# Side-chain replacements in a minibinder against a DUF1320 protein

The target is a DUF1320 domain-containing protein from Paenibacillaceae: MANKILTTETYHEEVRGRLGVTEDVISNVDIDALSVLPIAEAKVIADVPDYAELVDDDRNYVYAAAVNMVAAILAPSMTARIAKSKKDFDFSIENQVVDWRARGIQLVDDAYALIDLISTVTPSADAPIFGVAGPTRFKERRRC

The starting minibinder is: MSLEEIMEKFKEKLEERGLEISEEIFEDPYEYVEFYADLFNEELLAYAVYGYLLDELIENGIPDEETIDIVDEVYEELAEEINQ

Modelled complex:
Amino acid sequence: MANKILTTETYHEEVRGRLGVTEDVISNVDIDALSVLPIAEAKVIADVPDYAELVDDDRNYVYAAAVNMVAAILAPSMTARIAKSKKDFDFSIENQVVDWRARGIQLVDDAYALIDLISTVTPSADAPIFGVAGPTRFKERRRC
Amino acid sequence: MSLEEIMEKFKEKLEERGLEISEEIFEDPYEYVEFYADLFNEELLAYAVYGYLLDELIENGIPDEETIDIVDEVYEELAEEINQ
């Protein structure tokens, strides 16, 4: 609901653009889902805790990183989402040239490349990128 | 359920419906999906495994409609079990 980074009126279209799909495949609700958008922003904020104070190019970099991260989270499920549309699945199979696994990896790599451009960010060369700690209060209500 | 448990349940349910899936297919998604494993809840993780399985089947040739329907049925059954 209250987005921390993705605050424009165009971010839904930007996410769909990264994935090359229309809203028939990925709706605004799919992007805004609690398992998608807040997770993507939390991942970026873990590396850019001063996101709210960024200006100029740094602001553009953190914004683009968050867009890429939302798209990356959706990438593993993309073939299934296309399949569930049912209107265009047969055509999508015949015309599918996207390796969604590779695309998802690329989106994550691009997000971290953008984060590394942020002037207040110290590169984390010695820390595993995927081992960066998430929110510290992850257990209070998440055991479903 | 963990990623491993979700993948194993997927495999079991597919085999029950007569769809033979190589164990190598289930080993390969580990690197990519494990990359997000700590971030994904069970529902998103199941959806990611569904997408991955379709991707692998398509790489080995366009699957017929019956095969796609079987994979979708298995996903829907598993999603219901997760949401209980």

All structures and binding effects here come from computation, not from experiment.

## 1. E59L

Binder Glu59, in helix 3, only grazes target Arg101. The leucine mutant scores far below the starting sequence and cannot be placed reliably on the target. So faint a contact hardly explains the drop, though the position may prefer a polar side chain.

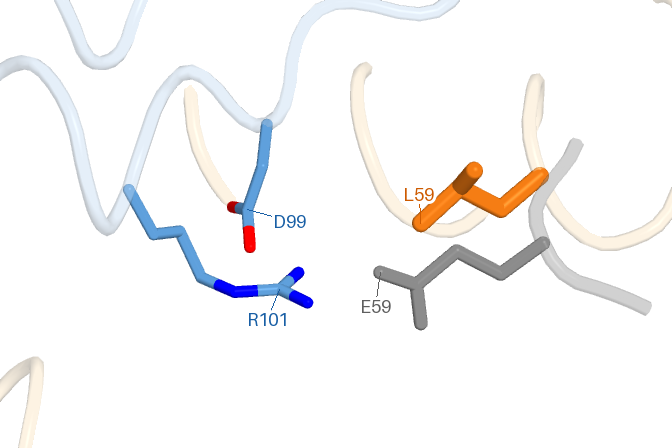
E59L near target Asp99 and Arg101, with the old side chain gray, the new one orange and target residues blue. Only one of the repeated predictions is pictured each time, with dashes for its possible hydrogen bonds; the text follows the consensus of the predictions, so the two can differ.

## 2. Y36F+E59Q+D72E

Binder Tyr36, in helix 2, rests on target Ala72 and Val108. Glu59 brushes target Arg101, and Asp72 in helix 4 forms a salt bridge with target Lys84. Together the replacements are expected to enhance affinity, and this mutant becomes the parent sequence.

Phe36 keeps both partners and adds target Lys43, Met69 and Ile73, while Gln59 has no persistent contact and Glu72 scarcely reaches Lys84. Losing the hydroxyl may suit this mostly nonpolar patch, but no single replacement can be credited.

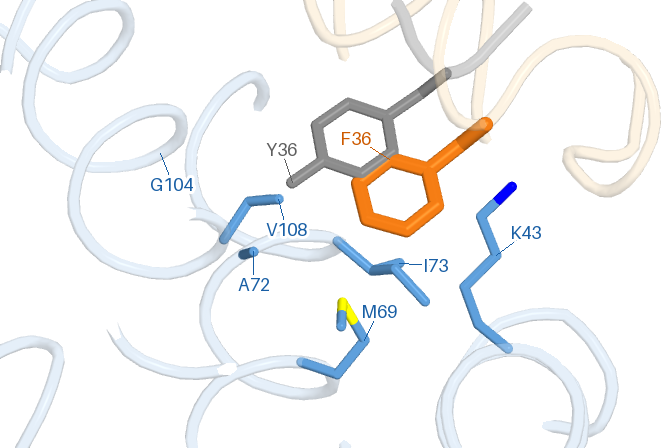
Y36F with target Lys43, Met69, Ala72, Ile73 and Val108.

## 3. D28A+Y32F+L39A

In binder helix 2, Asp28 skims target Arg101, Tyr32 lies against target Pro76, Gly104, Ile105 and Phe138, and Leu39 meets target Ile39 and Lys43. Computed binding goes down sharply, leaving no dependable model of the complex. Shortening Leu39 plausibly removes useful hydrophobic contact, although the other replacements may contribute.

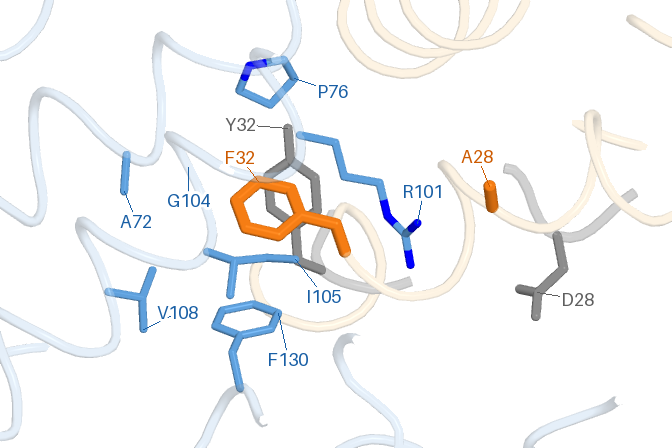
Y32F and D28A, with target residues including Pro76, Arg101, Gly104 and Ile105.

## 4. Y30E+F35Y+E72I

Binder Tyr30 and Glu72 make glancing contact with target Pro76 and Lys84, respectively, while Phe35 touches target Lys43, Val108, Tyr112, Phe138 and Arg142. The combination is predicted to destabilize the complex severely. No trustworthy binding mode emerges, so the cause is open: the hydroxyl at 35 could be costly to bury, or losing Tyr30 could disturb the binder's fold.

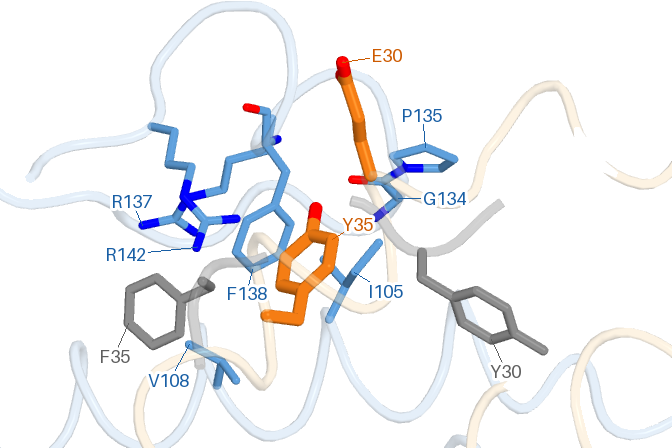
F35Y and Y30E overlaid on the parent pose, near target Ile105, Val108, Phe138 and Arg142.

## 5. Y50E

Binder Tyr50, in helix 3, leans on target Ala80 and Lys84. Glutamate here is expected to hurt badly, and the binder's placement becomes uncertain. Despite the nearby lysine, a carboxylate is probably a poor substitute for a broad ring beside an alanine methyl group.

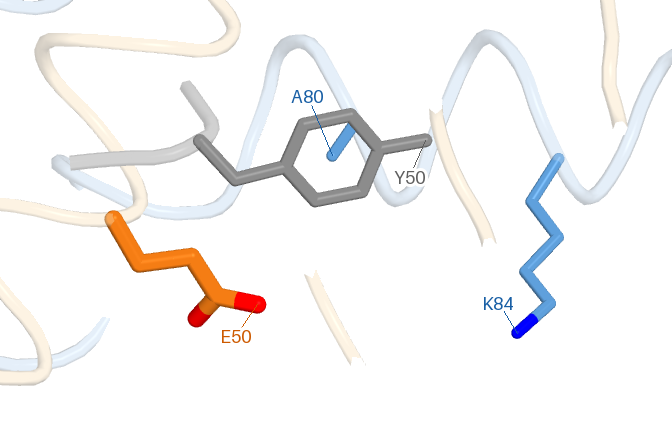
Y50E beside target Ala80 and Lys84.

## 6. F40L

Binder Phe40, in the loop between helices 2 and 3, contacts target Ile73. The mutant scores above the parent sequence and takes its place.

Leu40 still meets Ile73. Elsewhere, binder Phe36 trades target Met69 for Pro76, and binder Ile62 leaves target Ile93. The smaller hydrophobe may let helix 2 settle more comfortably.

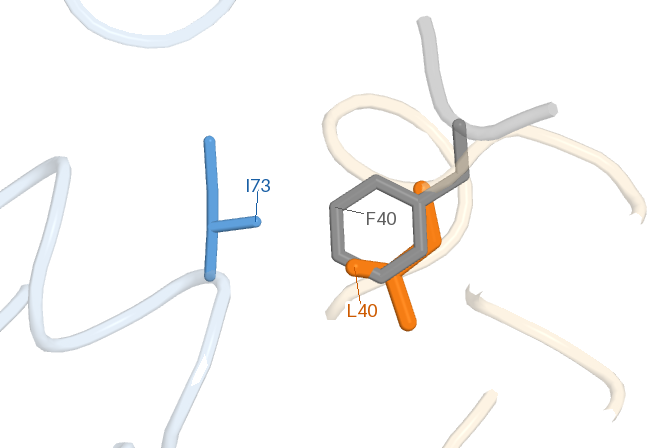
F40L against target Ile73.

## 7. I68F

Binder Ile68, in helix 4, sits against target Phe89. With phenylalanine, computed binding goes down, so isoleucine stays. The new ring contacts target Ile93 instead, suggesting that it does not fit where the smaller, branched side chain does.

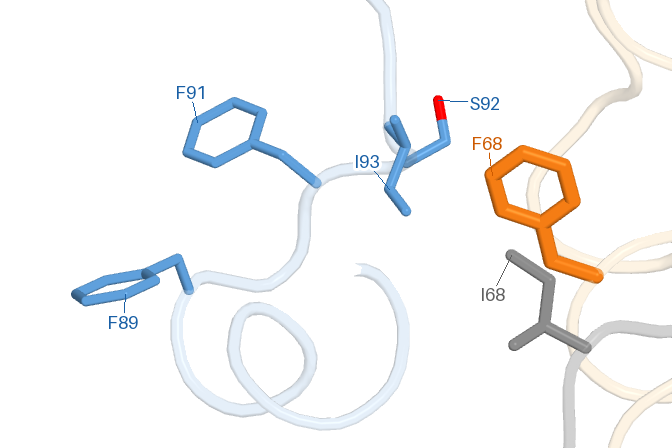
I68F among target Phe89, Phe91, Ser92 and Ile93.

## 8. Y32D

Binder Tyr32 now touches target Pro76, Arg101 and Ile105 and hydrogen-bonds to the backbone of target Trp100. The replacement is predicted to stabilize the complex and is carried forward.

Asp32 contacts only Arg101. That arginine also gains a salt bridge with binder Asp55 and a contact with binder Phe36, which lets go of target Ala72. A short acidic residue probably gives the arginine both room and a favorable charge environment.

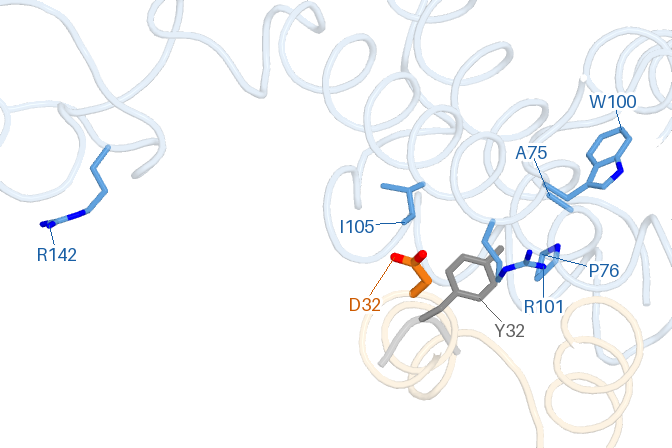
Y32D with target residues including Pro76, Trp100, Arg101 and Ile105.

## 9. Y50E

In the updated parent sequence, binder Tyr50 still lies on target Ala80 and Lys84. Glutamate is again expected to reduce affinity greatly, with no credible docked arrangement. The repeat suggests that the problem belongs to this position, whichever of the two residues occupies 32.

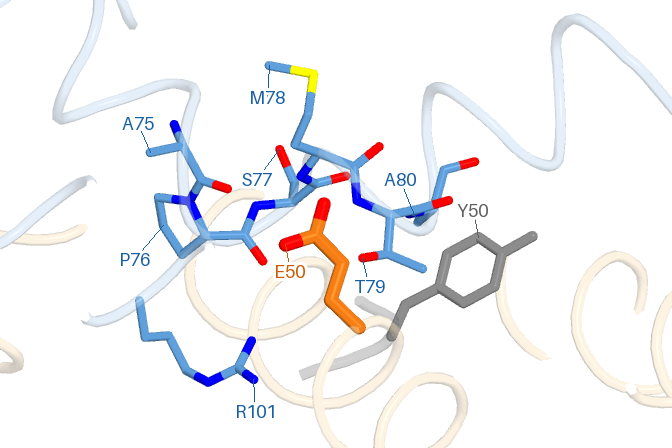
Y50E overlaid on the parent pose, near target Pro76, Ser77, Thr79 and Ala80.

## 10. F35V+L39W+Y47N

Binder Phe35 covers target Ile105 and Val108, and Leu39 meets target Lys43, Met69 and Ile73. Tyr47, in helix 3, spans target Ser77, Ala80, Arg81 and Lys84. This mutant scores far below the parent sequence and has no well-defined position on the target. Removing two rings while adding a bulky indole may spoil the fit, but the effects cannot be separated.

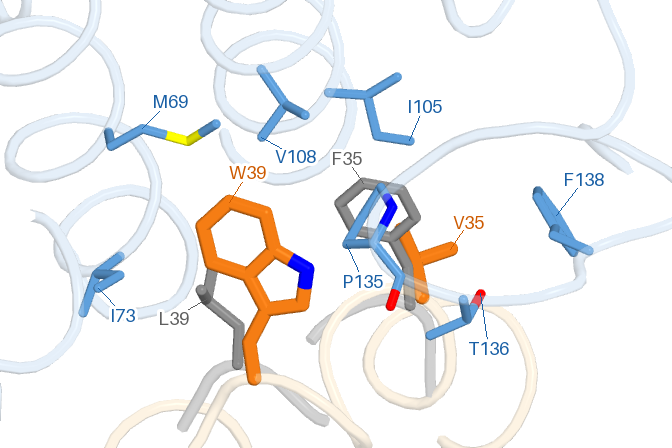
L39W and F35V near target Met69, Ile73, Ile105 and Val108.

## 11. F36Q+N41F+A48F

Binder Phe36 nestles against target Pro76, Arg101, Gly104 and Ile105. Ala48 in helix 3 shares that proline, and loop residue Asn41 just reaches target Ser35. Computed binding falls steeply, and the new contacts cannot be read with confidence. Losing the ring at 36 or crowding the proline from 48 are both plausible causes.

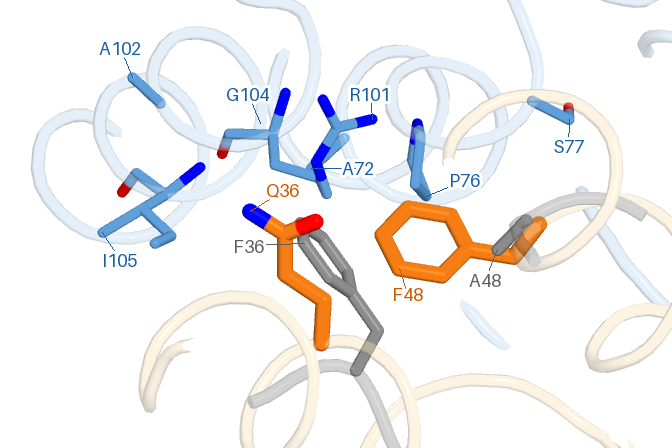
F36Q and A48F overlaid on the parent pose, around target Pro76, Arg101, Gly104 and Ile105.

## 12. N41Y+Y50E+I62Q

Binder Asn41 lightly touches target Ser35, Tyr50 rests on target Ala80 and Lys84, and loop residue Ile62 has no lasting target partner. The set is expected to hurt substantially.

The binder shifts, with Tyr41 meeting target Ile39, Glu50 retaining only Ala80, and Gln62 unengaged. Given its behavior alone, Y50E is the likeliest cause.

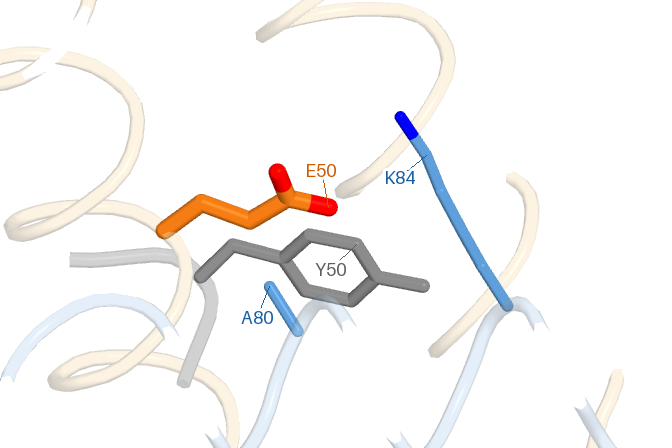
Y50E in the triple mutant, with target Ala80 and Lys84.

## 13. G51Y

Binder Gly51, in helix 3, lies just within reach of target Pro76, Thr79, Ala80 and Arg101. Tyrosine is predicted to destabilize the complex strongly, and no reliable placement is found. The surfaces probably approach too closely here to admit a large ring.

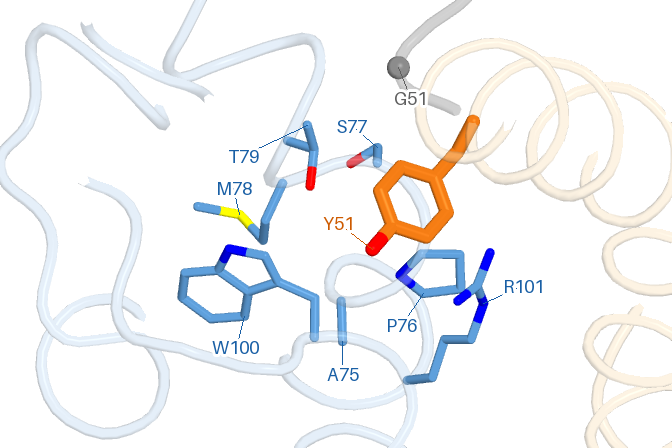
G51Y facing target Pro76, Thr79, Trp100 and Arg101.

## 14. Y47E

Binder Tyr47 stretches across target Ser77, Ala80, Arg81 and Lys84. Computed binding is essentially unchanged, and the parent sequence is retained.

Glu47 hydrogen-bonds to Ser77 and forms a salt bridge with Arg81. Meanwhile, target Lys84 loses binder Tyr50 and Glu76, and target Ala80 loses binder Leu54. The polar gains seem to offset these losses.

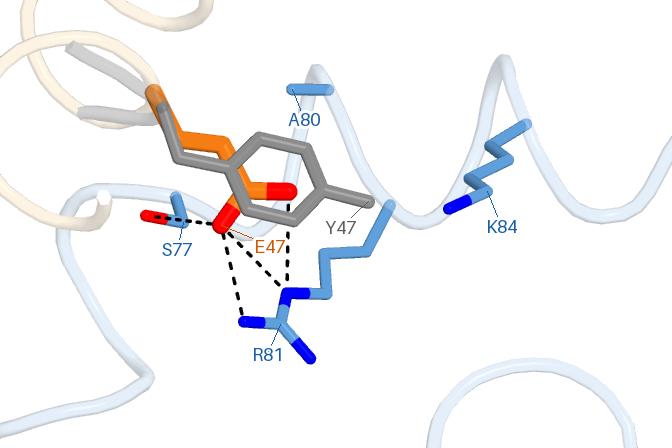
Y47E with target Ser77, Ala80, Arg81 and Lys84.

## 15. E65Y

Binder Glu65, in helix 4, makes no consistent contact with the target. The mutant scores about level with the parent sequence and is not kept. Tyr65 touches and hydrogen-bonds to target Asp90, but such a peripheral bond may do little more than replace one to water.

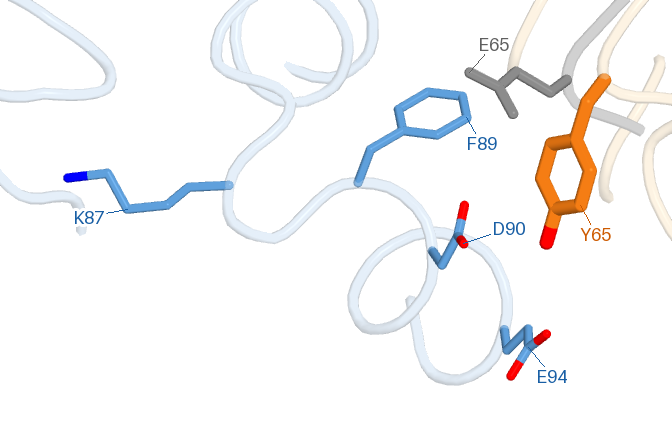
E65Y near target Lys87, Phe89, Asp90 and Glu94.

## 16. Y52F

Binder Tyr52, in helix 3, lies against target Arg101. Removing its hydroxyl is expected to help, and the replacement is kept.

Phe52 holds Arg101 and adds target Pro76. Binder Phe35 loses target Val108, Tyr47 loses target Lys84, and Asp55 gives up its salt bridge to Arg101. A better nonpolar fit against the proline may outweigh those losses.

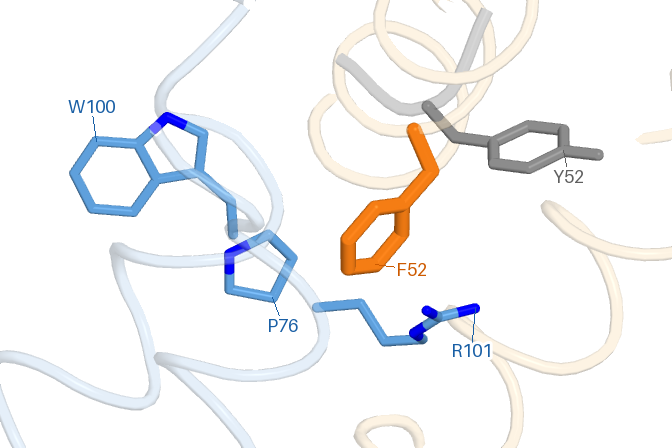
Y52F with target Pro76, Trp100 and Arg101.

## The resulting design

The best design carries Y32D+Y36F+F40L+Y52F+E59Q+D72E. It scores far above the starting sequence, and its interface is predicted with confidence.

Its sequence is: MSLEEIMEKFKEKLEERGLEISEEIFEDPYEDVEFFADLLNEELLAYAVYGFLLDELIQNGIPDEETIDIVEEVYEELAEEINQ

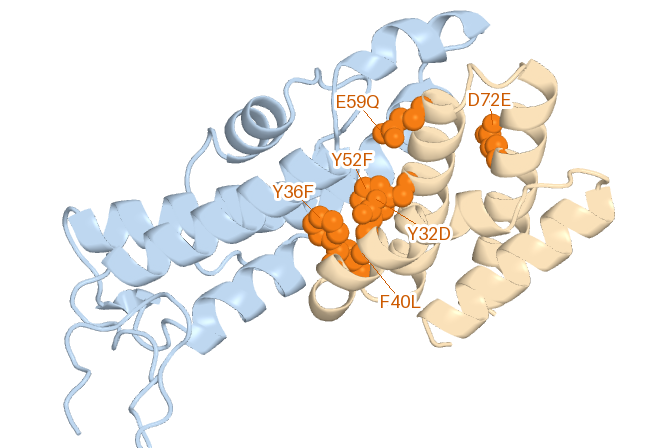
The final complex, with the target pale blue, the binder pale orange and side chains that differ from the start as orange spheres.

## What this target wants from a binder

The predictions favor a largely nonpolar face on binder helices 2 and 3. Phenylalanines at 36 and 52 meet target Pro76, Phe35 covers target Ile105, and leucines at 39 and 40 share target Ile73. Binder Tyr47, Tyr50 and Leu54 gather around target Ala80. Single replacements support leucine at 40 and phenylalanine at 52, whereas Phe36 arrives only in combination.

Polar groups complete the modelled interface. A short acid is favored at binder position 32, pairing with target Arg101, while binder Asp55 hydrogen-bonds to target Thr79 and binder Glu76 pairs with target Lys84. Position 47 accepts tyrosine or glutamate, and an added hydrogen bond from 65 brings no computed gain.

The predictions argue against glutamate at binder position 50, a large ring in place of Gly51 or Ile68, and leucine at 59. Overall, they favor trimming selected side chains for fit and charge over adding bulk.